Interviewer: How does a small protein hold on to a site where greasy leucine, methionine, isoleucine and tyrosine side chains lie among polar groups and loops? That is the problem posed by this lysozyme inhibitor LprI-like N-terminal domain-containing protein from Betaproteobacteria.

The target sequence is: MKRASILAVTCLWMSSAAHAENMDCKNASDQLSLNRCADIEYQAADQKLNDIYSKLLKKVSPHGKPRLQKAERAWVAYRDVQCDFLASSPSPYSAQPMIHAYCLSRLTQAQTKLLDEQLHCQEGDIGCGQQ

The starting minibinder, 72 residues long, is: QNIGVELAFEAHEVARREGLDLSEAPASVTELSDGAAEAVYRLPDGRLLVVTRRQVGDDVEFTSRLRREDEQ

The predicted pose of the binder on its target:
Amino acid sequence: MKRASILAVTCLWMSSAAHAENMDCKNASDQLSLNRCADIEYQAADQKLNDIYSKLLKKVSPHGKPRLQKAERAWVAYRDVQCDFLASSPSPYSAQPMIHAYCLSRLTQAQTKLLDEQLHCQEGDIGCGQQ
Amino acid sequence: QNIGVELAFEAHEVARREGLDLSEAPASVTELSDGAAEAVYRLPDGRLLVVTRRQVGDDVEFTSRLRREDEQ
């Protein structure tokens, strides 16, 4: 009878403990840093939109709420498709994540401005949604 | 505000429109004496793509030019 040899399988985990929060985006000039900084800017823009959208959902009437939700879903789909198209052009392929994230950020900031205007509508204002 | 990303994005937009082959990173990103910012990309053909971002009132204006390395 032979003893079974137990092989220890060591999984080498690649540490991803990057200090991304310490990245100096003001002075970023290499493509990897520019890609990361564009993503950080998009994530911040997306968070601001979600905050404004949540406030607007609480303000609108019961009839306005499903209309706003439907409009937001359609806009998210538009943003994603538009930026996929814009980032599909030839360039150094390493820059594609930066181009894509920046496109998302710009459209998200524009939408935030639109929803912020709706959030600050006064009673009787023309062009305000169902509130 | 990420001025470096804005300059890089505009440089890639200009390159797409003009059929230029950009390097992966700018040769320099500098602040000008009037507060504008500028990115310089070295092209494979030896020219430089220069992109400038300038605040004009409430708006941001981008300009671009191609120059030879021995020009100002």

Designer: It has to cover nonpolar surface without stranding polar groups away from water. The starting design lays its first helix against the target's helices, and the loop that follows reaches the target's Ser29, Asp30 and Ser94. All the structures and binding effects here are predicted by computer, and none is measured.

Interviewer: What happens when the binder's phenylalanine 9 goes to tyrosine?

Designer: Predicted binding is about the same, so the starting design remains the running best. Both rings, projecting from the first helix, lie against the target's Leu86, Ile99 and Tyr102, and the added hydroxyl finds no hydrogen-bond partner there. Elsewhere, the binder's Asn2 loses its packing against the target's Cys25.

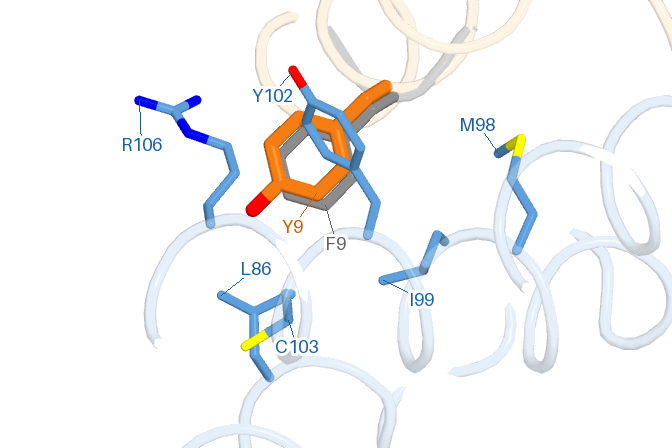
Phenylalanine 9 to tyrosine, with the old side chain in gray, the new one in orange, and target residues including Leu86, Ile99 and Tyr102 in blue. The close-ups each come from a single predicted structure, whose polar contacts are dashed; some don't hold up in repeat predictions, and the text doesn't count them.

Interviewer: Further along that helix, what about arginine 16 to lysine?

Designer: The model sees no real difference, and the edit is not kept. Arginine only grazes the target's Leu86 and Ser89, and lysine grazes Leu86. Exchanging one positive side chain for another probably matters little at the rim.

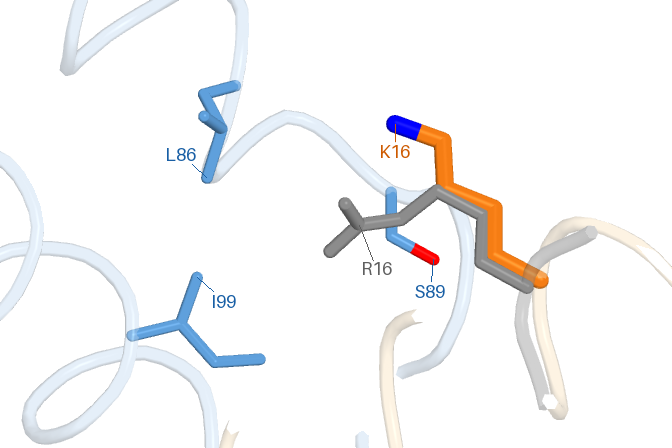
Arginine 16 to lysine, near the target's Leu86 and Ser89.

Interviewer: And valine 5 to threonine, early in the helix?

Designer: That variant is a poorer predicted binder and is dropped. Val5 nestles against the target's Cys37, Ala38 and Tyr102, whereas with threonine the model cannot place the binder reliably. The two side chains have similar shapes, so I suspect the cost lies in putting a hydroxyl where a methyl meets nonpolar surface.

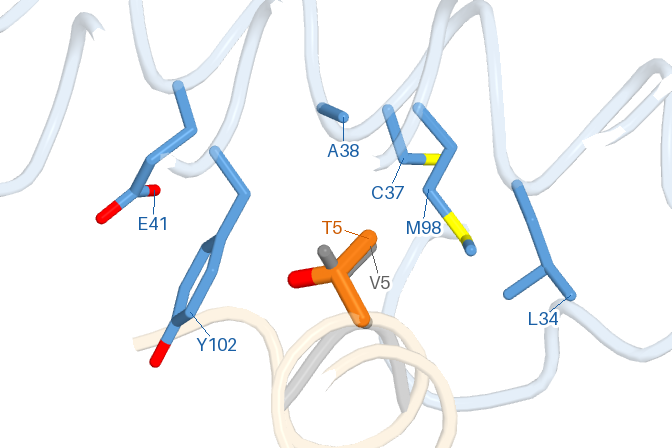
Valine 5 to threonine, with the target's Cys37, Ala38 and Tyr102.

Interviewer: How does alanine 8 to leucine fare?

Designer: It is expected to reduce affinity, so alanine stays. Its lone methyl group rests on the target's Met98, while the leucine variant has no dependable bound position. The helix may sit too close here to admit a larger side chain.

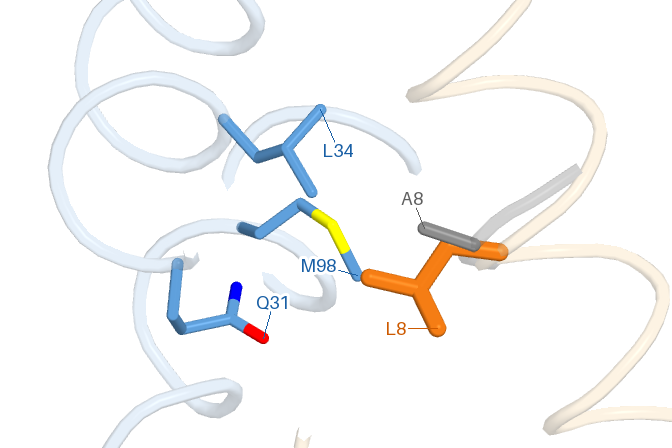
Alanine 8 to leucine, beside the target's Leu34 and Met98.

Interviewer: Suppose we take arginine 16 to leucine?

Designer: Predicted binding holds roughly level, and the running best is unchanged. Leucine makes no lasting contact with the target, giving up even arginine's light touch, so the positive charge seems dispensable. The binder's distant Asn2 picks up packing on the target's Cys37 and hydrogen bonds to that residue's backbone and to Glu41, without a net benefit.

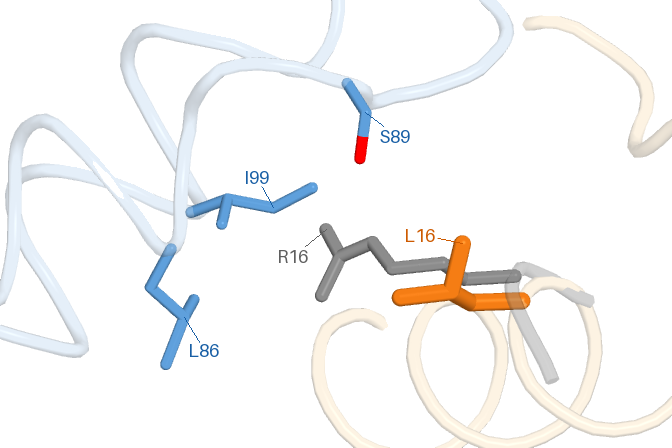
Arginine 16 to leucine, near the target's Leu86, Ser89 and Ile99.

Interviewer: What does phenylalanine 9 to glutamine do?

Designer: The variant is about as likely to bind, by the model, and is not adopted. Glutamine still meets the target's Tyr102 but leaves Leu86 and Ile99. The binder also loses packing by Asn2 and Glu6, and Glu24's hydrogen bond to the target's Ser94, while Asn2 gains a bond to the backbone of the target's Cys37. These contacts do not explain the even result.

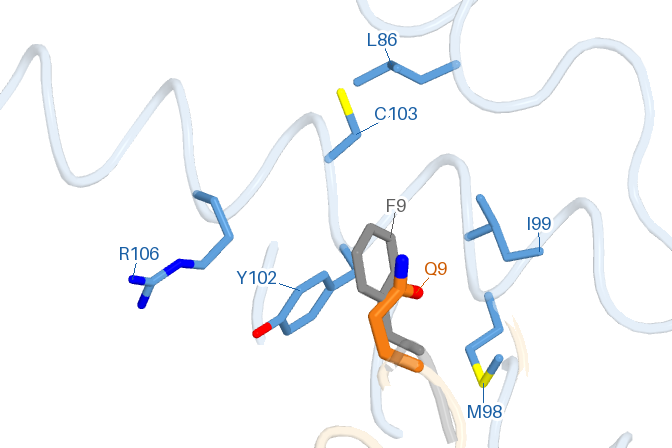
Phenylalanine 9 to glutamine, facing the target's Leu86, Ile99 and Tyr102.

Interviewer: And phenylalanine 9 to arginine?

Designer: Predicted binding is weaker, so phenylalanine remains. The ring's fit against the target's Leu86, Ile99 and Tyr102 gives way to an uncertain binding arrangement. Since glutamine is tolerated, losing the ring is unlikely to be the whole cause. A long, charged side chain probably suits this greasy patch badly.

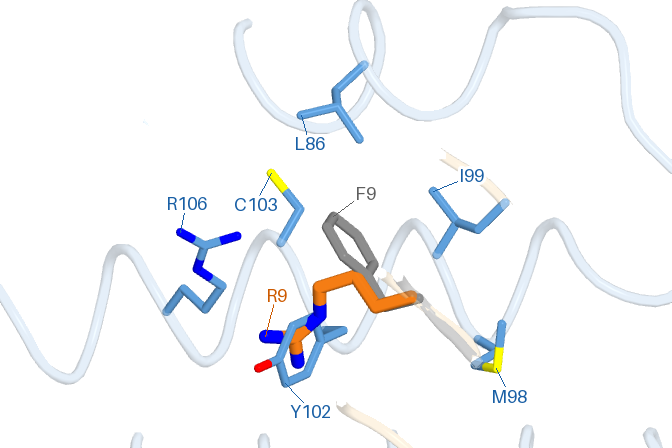
Phenylalanine 9 to arginine, with the variant laid onto the earlier design's pose by the target's Leu86, Ile99 and Tyr102.

Interviewer: Near the start of the helix, what comes of glycine 4 to threonine?

Designer: This is a better predicted binder, and it becomes the running best. Glycine, with no side chain, only brushes the target's Ala28 and Leu34, whereas threonine packs against Leu34, plausibly filling a gap. The binder's Asn2 also gains a hydrogen bond to the backbone of the target's Cys25, though Val5 slips off the target's Cys37 and Pro26 off its Ser29.

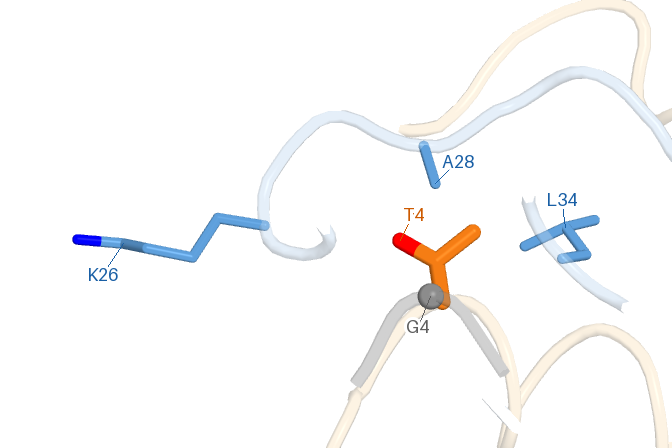
Glycine 4 to threonine, with the target's Lys26, Ala28 and Leu34.

Interviewer: With Thr4 in place, what about valine 5 to alanine?

Designer: It is much less likely to bind, by the model, and valine is retained. Valine contacts the target's Ala38 and Tyr102, but the alanine variant yields no trustworthy complex. Removing two methyl groups probably leaves a hollow in the interface.

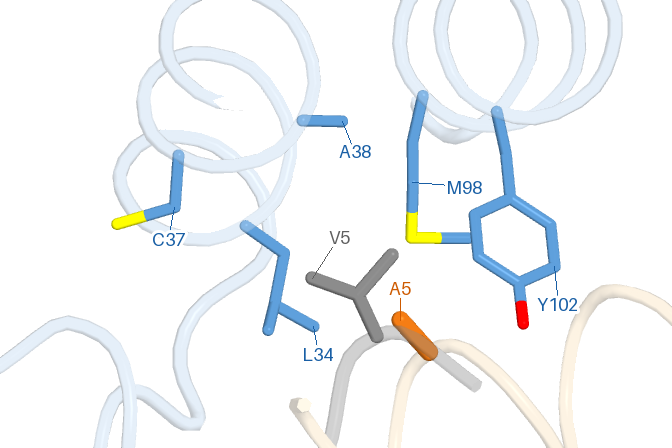
Valine 5 to alanine, opposite the target's Ala38 and Tyr102.

Interviewer: How does phenylalanine 9 to tyrosine behave on this background?

Designer: Expected affinity hardly moves, so Phe9 stays. Tyrosine keeps the target's Ile99 and Tyr102 but lets go of Leu86. Meanwhile the binder's Thr4 hydrogen-bonds to the backbone of the target's Lys26, and Val5 regains Cys37. Those gains and losses may simply cancel.

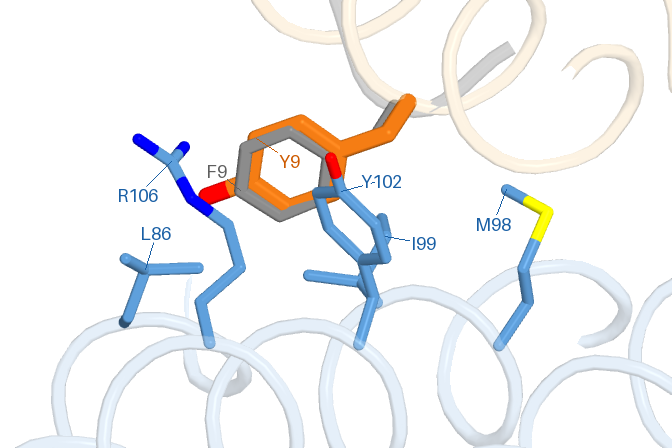
Phenylalanine 9 to tyrosine in the Thr4 design, with the target's Leu86, Ile99 and Tyr102.

Interviewer: What of glutamate 6 to leucine, also in the first helix?

Designer: The edit is expected to reduce affinity and is discarded. Glu6 leans on the target's Tyr102, and with leucine the binder's placement is in doubt. Glutamate may work by laying its carbon stem on the ring while its charged tip stays in water, though the contacts do not settle the reason.

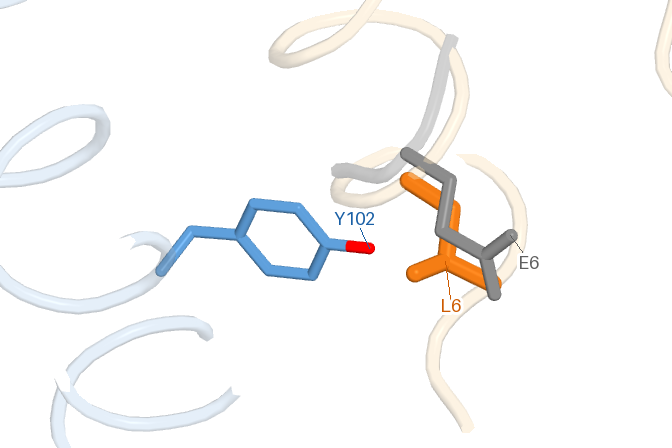
Glutamate 6 to leucine, next to the target's Tyr102.

Interviewer: In the loop after the helix, what does leucine 22 to isoleucine give?

Designer: A poorer predicted binder, so leucine stays. Leu22 skims the target's Ser91 and Pro92, while isoleucine makes no consistent contact. The binder's His12 also loses a hydrogen bond to the Ser91 backbone, although Val5 and Pro26 recover their packing on the target's Cys37 and Ser29. Branching closer to the backbone may shift the loop.

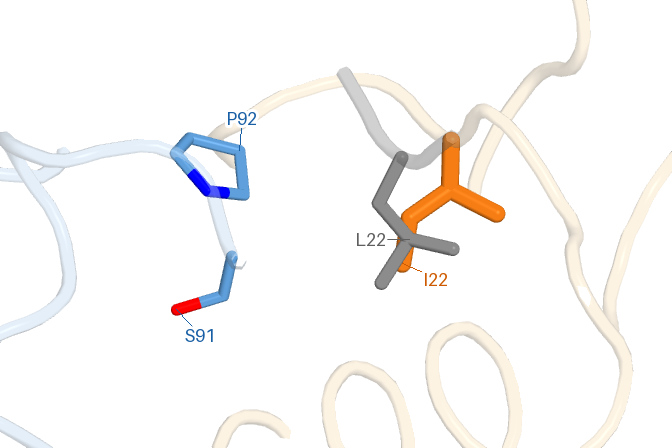
Leucine 22 to isoleucine, by the target's Ser91 and Pro92.

Interviewer: And glutamine 1 to tyrosine, at the tip of the chain?

Designer: Predicted binding weakens, and the running best keeps glutamine. Gln1 lightly touches the target's Glu41 and Gln109, and tyrosine only Glu41. A flexible amide may suit these polar neighbors better than a bulky ring, but such faint contacts explain little.

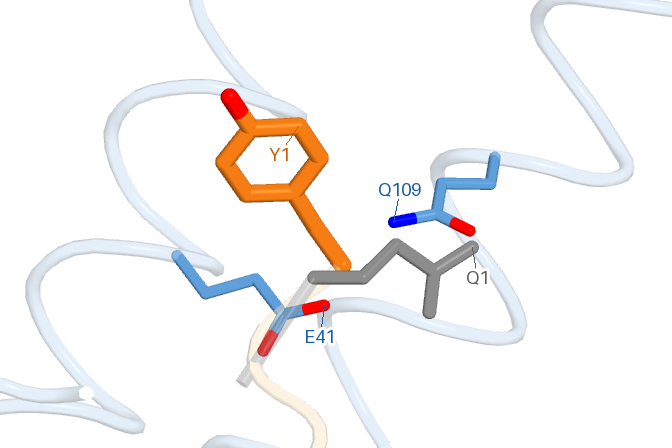
Glutamine 1 to tyrosine, near the target's Glu41 and Gln109.

Interviewer: Where does alanine 8 to valine lead?

Designer: It makes binding less likely, by the model, so it is set aside. Alanine's contact with the target's Met98 is replaced by a complex the model is unsure of. With leucine also unfavorable, tight space is a reasonable inference.

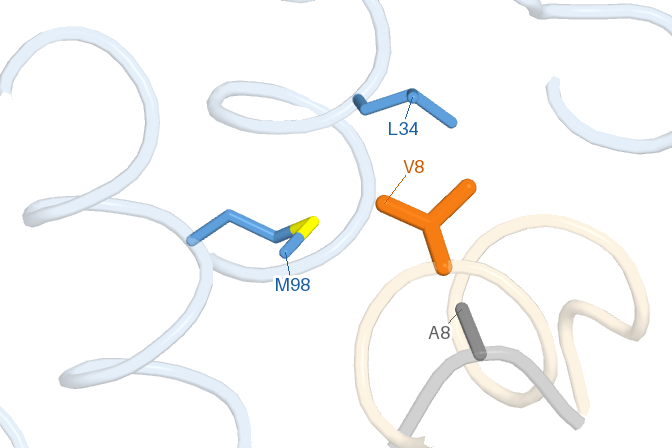
Alanine 8 to valine, with the target's Leu34 and Met98.

Interviewer: What about valine 5 to isoleucine?

Designer: That is expected to enhance affinity, and it joins Thr4 in the running best. Isoleucine holds valine's contacts with the target's Ala38 and Tyr102 and reaches Cys37 too. The binder's Asn2 and Glu24 give up packing on the target's Cys25 and Pro92, respectively. Taken with threonine and alanine, this suggests a spot that rewards fuller nonpolar filling.

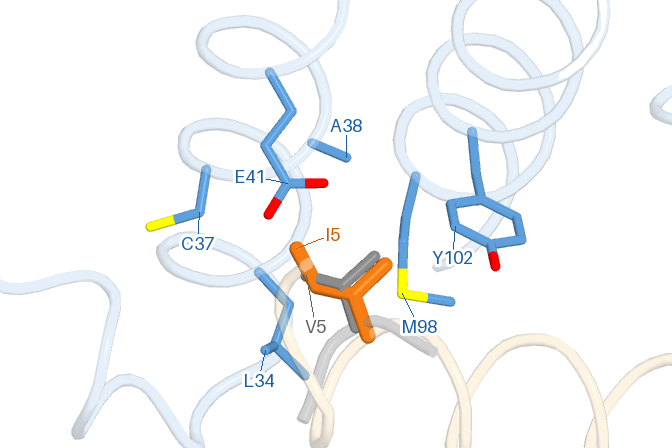
Valine 5 to isoleucine, among the target's Cys37, Ala38 and Tyr102.

Interviewer: And alanine 25 to glycine, in the loop?

Designer: Predicted binding is much stronger, and this variant becomes the running best. Alanine presses on the target's Asp30, while glycine merely brushes Ser29 and Gln31. Less contact does not by itself explain the gain. Perhaps removing the methyl relieves crowding, or glycine's backbone freedom lets the loop settle more comfortably.

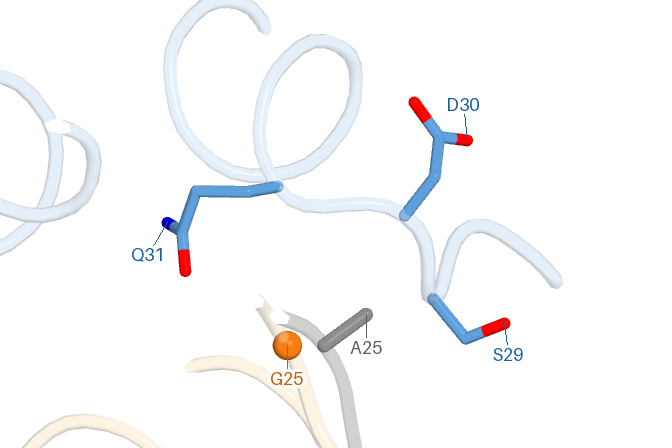
Alanine 25 to glycine, alongside the target's Ser29, Asp30 and Gln31.

Interviewer: Which design is best overall?

Designer: The one combining glycine 4 to threonine, valine 5 to isoleucine and alanine 25 to glycine. It is a far better predicted binder than the start, with a confidently modelled interface.

Its sequence is: QNITIELAFEAHEVARREGLDLSEGPASVTELSDGAAEAVYRLPDGRLLVVTRRQVGDDVEFTSRLRREDEQ

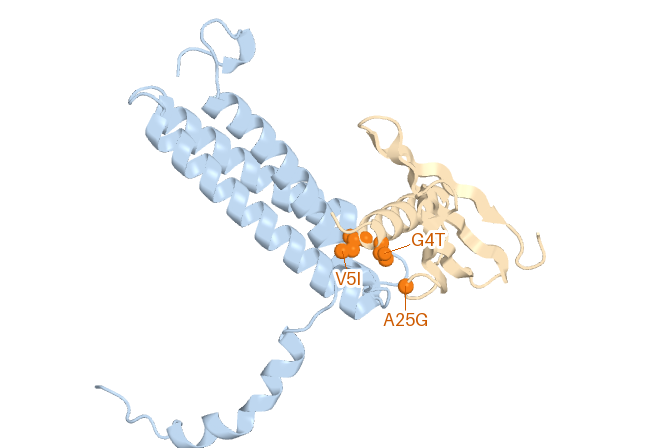
The whole final complex, with the target in pale blue, the binder in pale orange, and the side chains that differ from the start as orange spheres.

Interviewer: So what does this target want from a binder?

Designer: The predictions favor a closely fitted helix. The binder's Ile5 supplies nonpolar bulk against the target's Cys37, Ala38 and Tyr102, Thr4 covers Leu34, and little Ala8 sits over Met98. Phe9 spans Leu86, Ile99 and Tyr102, though tyrosine or glutamine can stand in. Glu6 also rests on Tyr102, and His12, never varied, meets Ala95 and Ile99. Position 16 appears to matter little.

Around that helix, the model favors polar anchors. The binder's Gln1 hydrogen-bonds to the target's Gln109, Asn2 to Cys25 and Glu41, Asp21 and the Leu22 backbone to Ser91, and Glu24 to Ser94, with glycine preferred next door at 25. The predictions argue against a smaller or polar side chain at binder position 5, extra bulk at 8, arginine at 9, leucine at 6, isoleucine at 22 and tyrosine at 1.